The surface this binder covered was a helical stretch of a thioredoxin domain-containing protein from Pedobacter, together with a nearby loop and the start of another helix. It offered aromatic rings and small nonpolar side chains, mixed with a serine and charges of both signs. All structures and binding outcomes described here came from computation, and none was measured.

Target sequence: MSNGPLTNKVRGLMVEIKKEQMKIIITMVLLCCASIVKAQQTAIHFNQLDSLQKLKPKPVFVFIHTNWCSYCKAMDEVVFKDKTVAKLLRDEYYFVRLDAEEKSTITYANQKFEFKANKGVHDLAFALGNQNGKLAFPTSCILDGQNRILYQQHEFVKANELIEVLKHFTNKN

Starting minibinder, 72 residues: QEREDEAILRRAYAEPEKYPMVPPALIEAARRDTVDREDVLMVLVLLETAELSDDERAFFEAVLRRYAHLLQ

A model of the two together, with the target as the first chain:
């Protein structure tokens, strides 16, 4: 009754369909992940902020990092990929990544900031992220539309804590 | 392995200063059995990317073995 030739054929077809559905799901997940990563990699550069603030005032979230910082990579792969964090940063903030070892000149608040080879860090990263003359990574800060620092976090922060911070400073421009 | 992992974790509870690359909040979470999925994901990234002492690596691996079920 349950294991006749027709039942076995249907069971074989259901397994094949599930295998194809899993491939489709995996492909869709990979495509969605690539889109999310690409959108996050298209972050606003500091050089754009002065113009953007004139058009539409929003608070700025600055993530100060280096290419060698393992906790910075953990922020990128875990915290900034949280769906609520990503939505808040996309919708309510200008999200800017700042490599502390960036070599190029950055213009912000009508001032030029430079990489300082003798210190090994960019002046802008130090100005925004230092705590008592020291710069640690990762450092996150929130700026208003008048270039004031509203918030600094000098270590790894979990998504739930960051969500509360982001909600608190939404509309602080 | 569970007994060995518990001993590894307890050494970190007793001597957290030997684990500078391990967040104090993670040691506390392991001690209280409140490690969450985000903690485990962070551990995976650090095991892949960080310069860790033998003690720090053993701690992170023990956390991963104990809490890997949170990734499912």
């Amino acid at each position: 009754m349950s294991n006749g030739p027709l039942t076995n054929k249907v069971r074989g077809l259901m397994v094949e369909i599930k295998k194809e559905q899993m491939k489709i799901i995996i492909t869709m997940v990979l495509l969605c992940c690539a889109s999310i990563v690409k959108a996050q990699q298209t972050a606003i550069h500091f050089n754009q902020l002065d113009s953007l603030q004139k058009l539409k005032p929003k608070p700025v979230f600055v993530f100060i990092h280096t290419n060698w910082c393992s906790y910075c990579k953990a922020m990128d792969e875990v915290v900034f990929k949280d769906k609520t964090v990503a939505k808040l940063l996309r919708d309510e903030y200008y999200f800017v990544r700042l490599d502390a070892e960036e070599k190029s000149t950055i213009t912000y608040a009508n001032q030029k900031f430079e990489f300082k080879a003798n210190k090994g860090v960019h002046d802008l990263a130090f100005a925004l992220g230092n705590q008592n003359g020291k710069l640690a990574f990762p450092t996150s800060c929130i700026l208003d539309g008048q270039n004031r620092i509203l918030y600094q976090q000098h270590e790894f922060v979990k998504a739930n804590e960051l969500i509360e911070v982001l909600k608190h400073f939404t509309n602080k421009n | 392995q569970e007994r060995e992992d518990e001993a590894i974790l307890r050494r970190a509870y007793a001597e957290p200063e030997k684990y500078p690359m391990v967040p104090p909040a993670l040691i506390e979470a392991a001690r209280r059995d409140t490690v969450d999925r985000e903690d485990v994901l962070m551990v995976l990234v650090l095991l892949e990317t960080a310069e860790l002492s033998d003690d720090e690596r053993a701690f992170f691996e023990a956390v991963l073995r104990r809490y890997a079920h949170l990734l499912q």

The binder's third helix supplied most of the starting interface. At one end, its Glu38 lay against target Val78, Lys158 and Ala159, while binder Asp36 and Asp39 formed salt bridges with that lysine. In the middle, binder Leu41 met target Val78, binder Met42 met target Phe156, and binder Val45 rested on target Lys73, Ala74 and Glu77. At the other end, binder Leu46, Thr49 and Ala50 gathered around target Ser70, and a binder loop carrying Met21 and Pro23 reached target Tyr71.

Trial 1, p.Glu38Lys, ranked far worse than the starting design. Besides touching target Val78, Lys158 and Ala159, the glutamate had hydrogen-bonded to the Ala159 backbone. With lysine there, the model could not place the binder reliably. A lysine side chain cannot accept a hydrogen bond from a backbone amide, and its positive charge was probably unwelcome beside target Lys158.

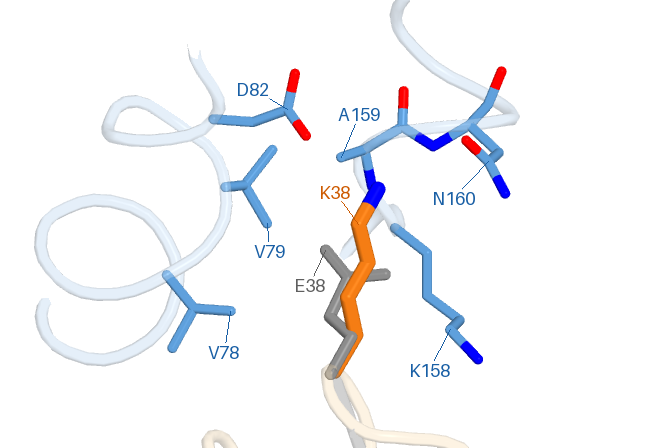
Binder p.Glu38Lys overlaid on the earlier pose, with the old side chain gray, the new one orange, and target residues including Val78, Lys158 and Ala159 blue. Here and below, any dashes link polar atoms that lie close in one sampled model; the text follows the consensus of the predictions, so the two can differ.

In trial 2, p.Glu38Phe made the design much less likely to bind, by the model. No dependable binding arrangement emerged. An aromatic ring could in principle cover target Val78 and Ala159, but it cannot reproduce the glutamate's hydrogen bond to the target backbone, and it may also have been too bulky for the site.

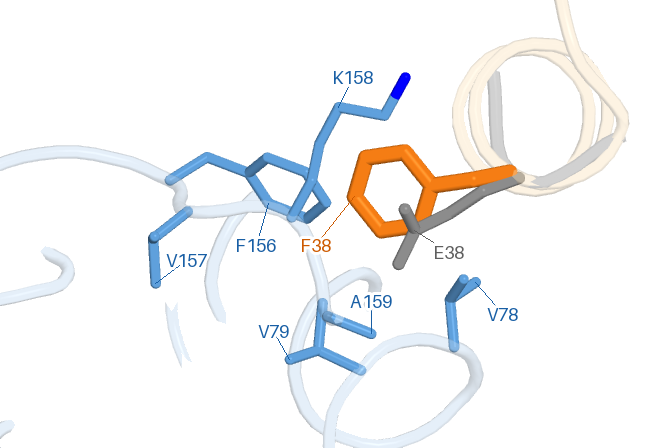
Binder p.Glu38Phe superimposed on the earlier pose, near target Val78, Phe156, Lys158 and Ala159.

Trial 3 introduced p.Thr49Val, which underperformed by a wide margin in silico. Binder Thr49 had hydrogen-bonded to target Ser70 through both backbone and side chain, while leaning on target Lys73. Valine still touched both residues but made neither bond. Binder Ala50 also lost its backbone bond to Ser70, and binder Val45 its contact with Lys73. Since valine is nearly threonine's shape, with a methyl in place of the hydroxyl, that hydroxyl seemed to hold this end of the helix in position.

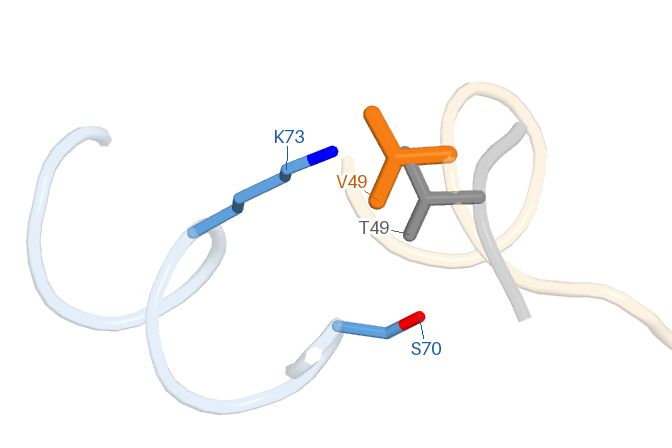
Binder p.Thr49Val beside target Ser70 and Lys73.

The replacement in trial 4, p.Phe60Lys, was predicted to destabilize the complex severely. Phe60, in the binder's fourth helix, had no consistent contact with the target, yet the variant could not be docked with confidence. Interface contacts did not explain this. Possibly the ring supported the binder's own fold, which a charged side chain would have disturbed.

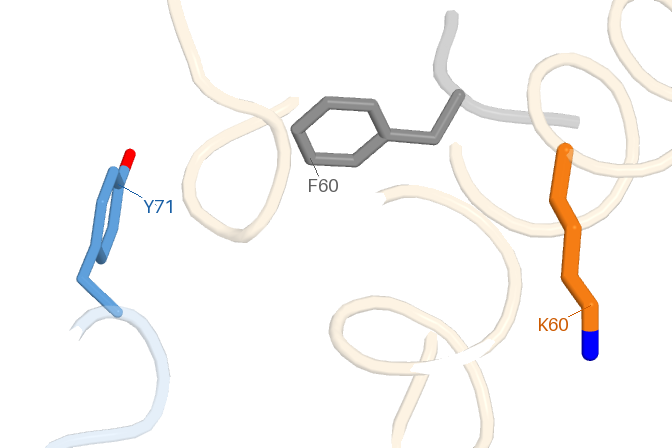
Binder p.Phe60Lys, shown with target Tyr71.

With p.Glu38Leu, trial 5 ranked far worse than the starting design, which remained the current lead. The binder's position on the target became uncertain. Leucine is close to glutamate in size and should suit target Val78, so excess bulk was a less convincing explanation here. More likely, the site depended on the carboxylate and its bond to the backbone of target Ala159.

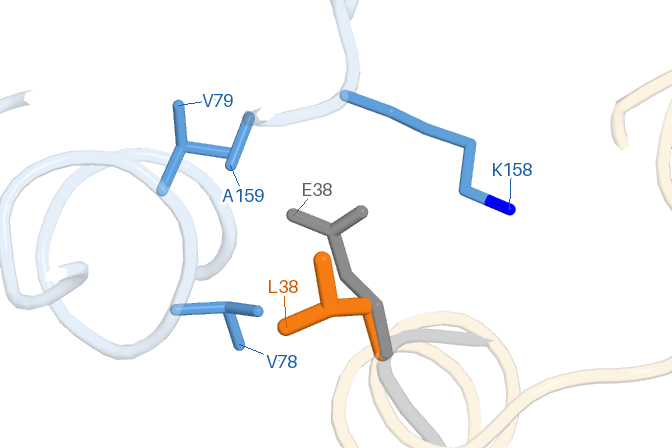
Binder p.Glu38Leu overlaid on the earlier pose, among target Val78, Val79, Lys158 and Ala159.

Trial 6, p.Glu48Arg, outperformed the starting design in silico and became the current lead. The glutamate, on the binder's third helix, had made no lasting target contact, whereas arginine formed a salt bridge with target Glu77. Reversing the charge plausibly turned a mild repulsion into an attraction, with arginine's length letting it span the gap. Arg48 was carried forward.

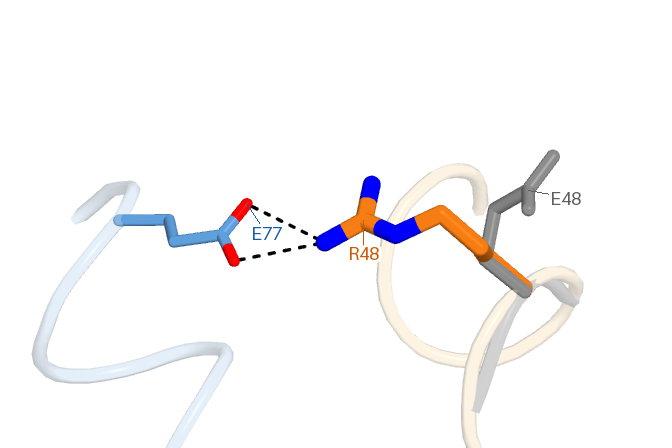
Binder p.Glu48Arg and target Glu77.

In trial 7, p.Asp36Glu ranked about level with the current lead and was not kept. From the loop just before the binder's third helix, either acid formed a salt bridge with target Lys158. A loop and a flexible lysine could presumably absorb the extra methylene, leaving the charge pair much as it was.

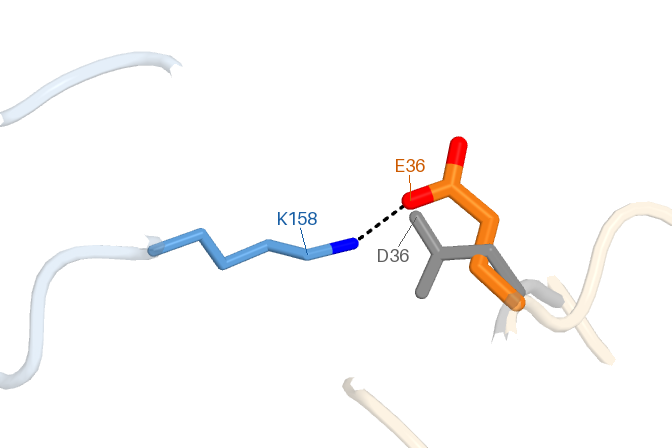
Binder p.Asp36Glu next to target Lys158.

Trial 8 combined p.Met21Ile + p.Met42Tyr + p.Val45Ile, and the model judged the result far less likely to bind. Binder Met21 had made a backbone hydrogen bond to target Tyr71, Met42 had lain against target Phe156, and Val45 against target Lys73, Ala74 and Glu77. The variant gave no trustworthy complex. Larger side chains at binder positions 42 and 45 might have crowded the interface, but no single replacement could be blamed.

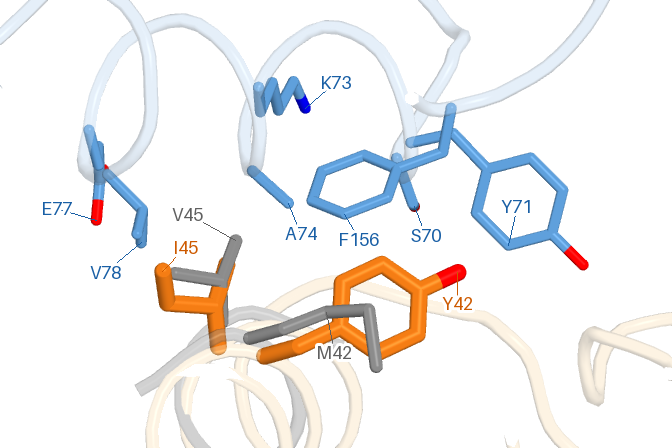
Binder p.Met42Tyr + p.Val45Ile, with target residues including Tyr71, Lys73, Ala74, Glu77 and Phe156.

Trial 9 tested p.Val45Leu alone, and it ranked far worse. Valine had fitted against Lys73, Ala74 and Glu77 on the target helix, while the leucine variant found no convincing placement. Where helices meet over an alanine there is often little spare room, so one more carbon and a different branch point may have pushed them apart. That reading was also compatible with the isoleucine in trial 8.

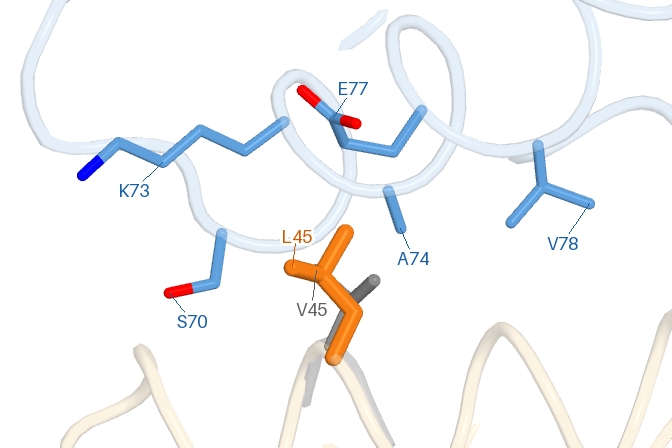
Binder p.Val45Leu facing target Ser70, Lys73, Ala74, Glu77 and Val78.

In trial 10, p.Ala50Glu underperformed the current lead in silico. Ala50, in the loop after the binder's third helix, had bonded to target Ser70 through its backbone. Glutamate kept that bond and added side-chain hydrogen bonding and packing with the same serine, so the contacts alone did not account for the decline. The cost of confining a long, charged side chain and stripping away its water may have outweighed the gain.

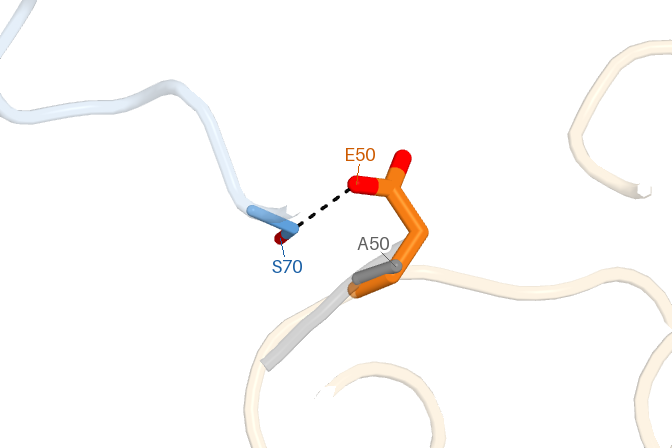
Binder p.Ala50Glu alongside target Ser70.

Trial 11, p.Asp39Glu, left the predicted stability of the complex essentially unchanged, so Asp39 stayed. Both side chains reached from the binder's third helix to make a salt bridge with target Lys158. As at binder position 36, the pairing appeared indifferent to the length of the acid.

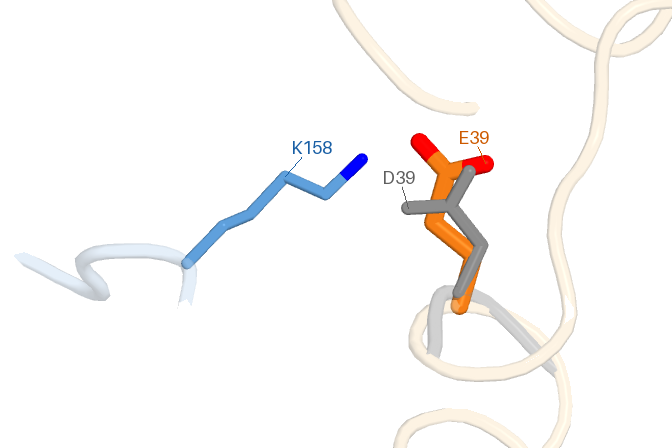
Binder p.Asp39Glu with target Lys158.

For trial 12 the replacement was p.Glu38Arg, and it was predicted to destabilize the complex greatly. The glutamate's fit against target Val78, Lys158 and Ala159 gave way to an unresolved binding mode. Lysine, phenylalanine, leucine and arginine had now fared alike despite their different shapes. None offered a negative charge near Lys158 or a side-chain acceptor for the Ala159 backbone, which was the simplest shared explanation.

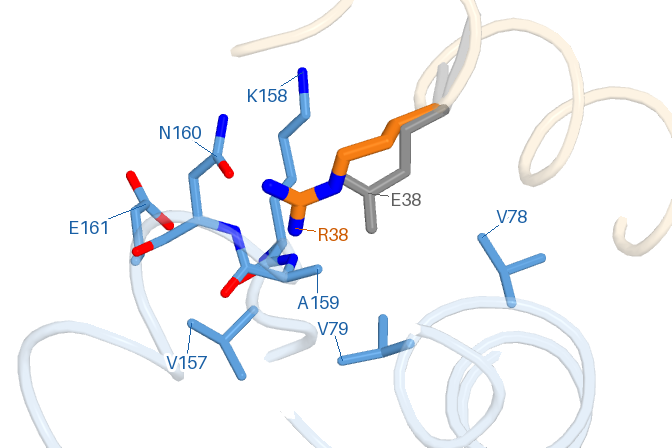
Binder p.Glu38Arg set onto the earlier pose, with target residues including Val78, Lys158, Ala159 and Glu161.

Trial 13, p.Arg48His, ranked far worse than the current lead. Arginine had paired with target Glu77, but with histidine the model no longer settled on a credible complex. Histidine is shorter and mostly uncharged at neutral pH, making it a poor substitute in a salt bridge. That was probably only part of the reason, because the starting design had docked without this bridge.

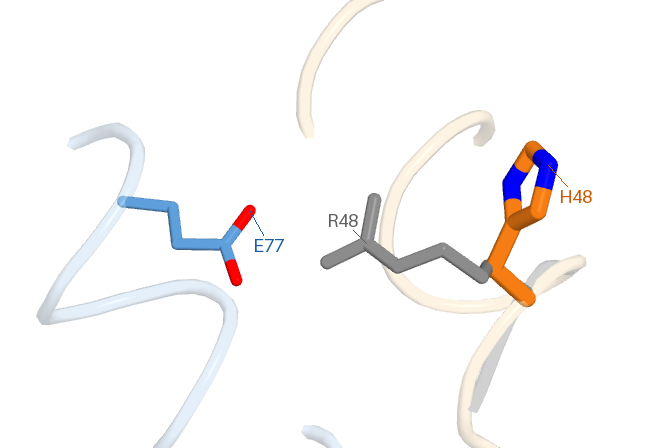
Binder p.Arg48His superimposed on the earlier pose, opposite target Glu77.

Trial 14 brought together p.Arg10Gln + p.Ala30Val + p.Leu41Glu, giving a design more likely to bind, by the model. All three passed into the current lead. Positions 10 and 30, in the binder's first and second helices, had no persistent target contact before or after. Binder Glu41 lay against target Val78 as leucine had, presumably using its methylene groups and leaving its charge toward water. These contacts did not explain the gain, and no replacement was tested separately to earn the credit.

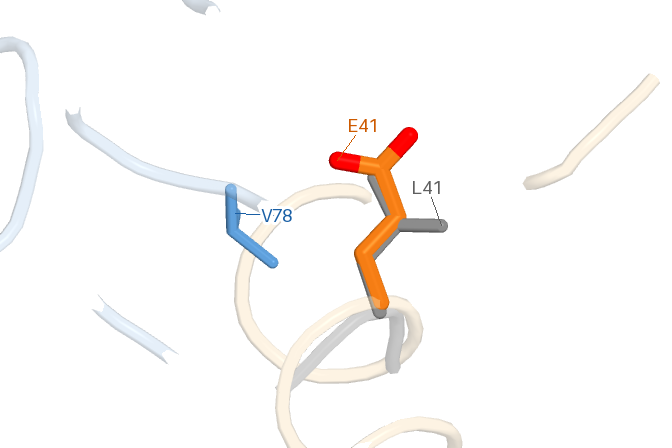
Binder p.Leu41Glu beside target Val78.

In trial 15, p.Met21Tyr performed about the same in silico and was left behind. In the current lead, binder Met21 both touched target Tyr71 and hydrogen-bonded to it through the backbone. Tyrosine preserved those interactions and also reached target Ser70. A backbone bond does not require a particular side chain, which may be why the ring was tolerated, although its added contact brought no evident benefit.

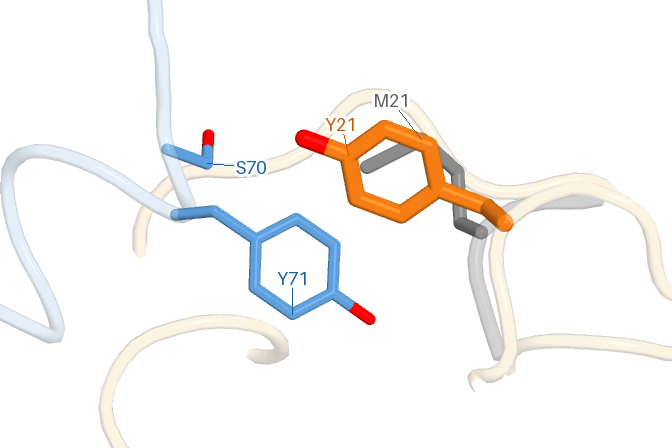
Binder p.Met21Tyr near target Ser70 and Tyr71.

Trial 16 introduced p.Ala50Ile, and the model rated it much less likely to bind. Binder Ala50 only grazed target Ser70 in the current lead, yet the isoleucine variant had no well-defined position on the target. A light contact was evidently no guarantee of free space. Isoleucine branches right beside the backbone and may have distorted the loop next to binder Thr49.

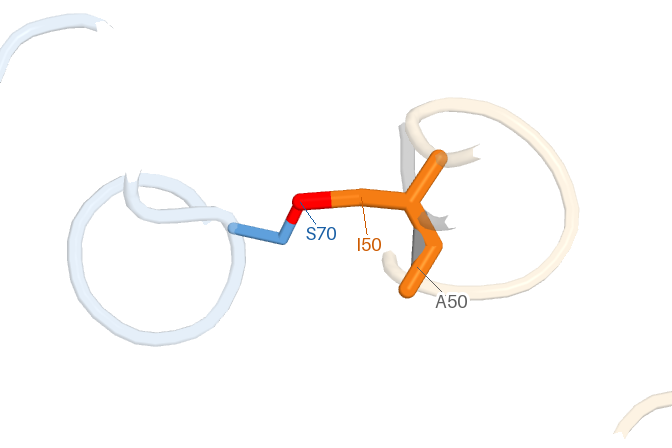
Binder p.Ala50Ile and target Ser70.

Trial 17, p.Pro23Leu, was predicted to stabilize the complex and became the current lead. In the binder's loop, proline had contacted only target Tyr71, whereas leucine lay against both Tyr71 and target Phe156. Binder Met21 gave up its packing against Tyr71 in the process. The longer nonpolar side chain probably covered the aromatic patch well enough to repay that loss, though releasing proline's backbone constraint could also have helped.

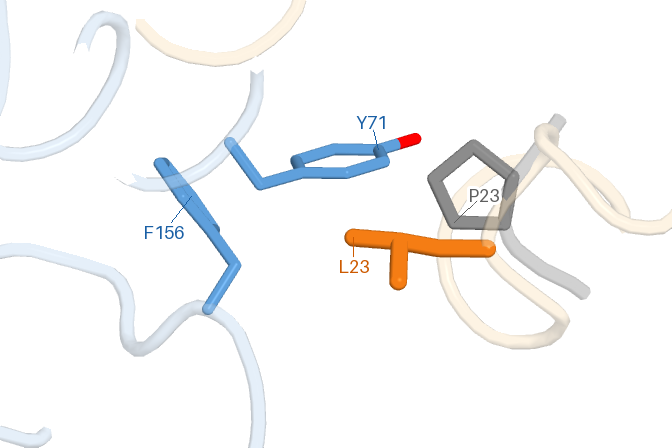
Binder p.Pro23Leu with target Tyr71 and Phe156.

In trial 18, p.Ala50Leu ranked worse and was not adopted. Binder Ala50 showed its backbone hydrogen bond to target Ser70 again in the current lead, and leucine traded that bond for simple contact with the serine. Glutamate, isoleucine and leucine had all fallen short of alanine, isoleucine most sharply, suggesting that this loop position preferred a small residue over either a charged or a greasy larger one.

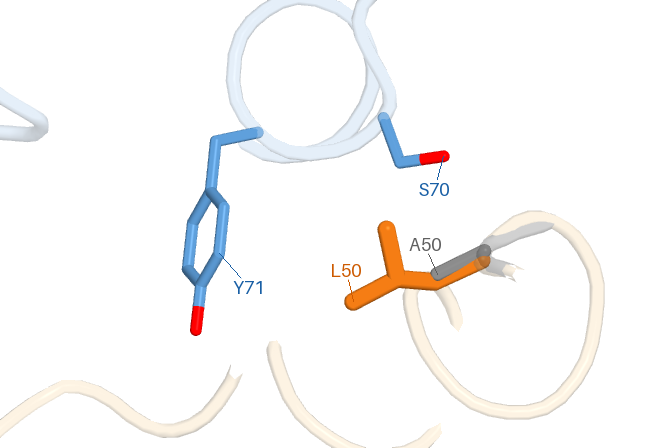
Binder p.Ala50Leu next to target Ser70 and Tyr71.

The best design overall came from trial 17 and carried p.Arg10Gln + p.Pro23Leu + p.Ala30Val + p.Leu41Glu + p.Glu48Arg. It ranked far better than the starting design, and its interface was predicted with confidence.

Final sequence: QEREDEAILQRAYAEPEKYPMVLPALIEAVRRDTVDREDVEMVLVLLRTAELSDDERAFFEAVLRRYAHLLQ

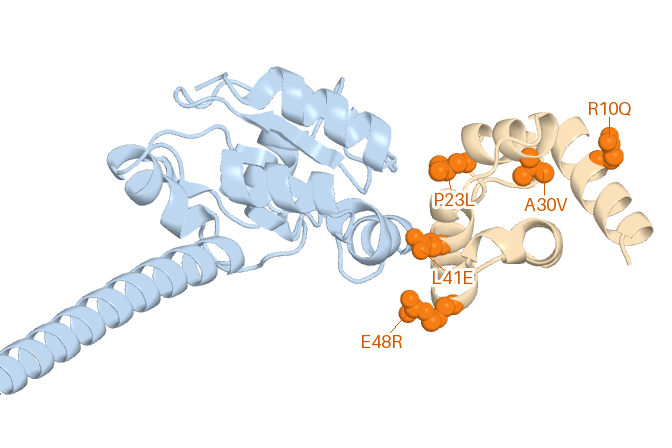
The whole final complex, with the target pale blue, the binder pale orange, and side chains that differ from the start as orange spheres.

Taken together, the predictions favored a binder helix with a polar anchor at each end and a snug nonpolar middle. One anchor was binder Glu38, bonded to the backbone of target Ala159, with nearby acids at binder positions 36 and 39 pairing with target Lys158. Aspartate or glutamate served at either of those positions when changed singly. The other anchor was the hydroxyl of binder Thr49 on target Ser70, followed by a small Ala50. Between them, the model preferred a compact Val45 over target Ala74 and a long, positive Arg48 for target Glu77. The target's Tyr71 and Phe156 were covered by nonpolar binder residues Leu23 and Met42, with Leu46 also on Tyr71, although of these only position 23 was tested alone. Binder position 21 accepted methionine or tyrosine, and position 41 met target Val78 with either leucine or glutamate.

On the binder, the predictions argued against basic or hydrophobic residues at position 38, removing the hydroxyl at 49, enlarging 45 or 50, putting histidine at 48, and exchanging Phe60 for lysine even though it lay outside the interface. They favored keeping the anchors intact while matching the charge of target Glu77 and extending nonpolar cover across the target's aromatic patch.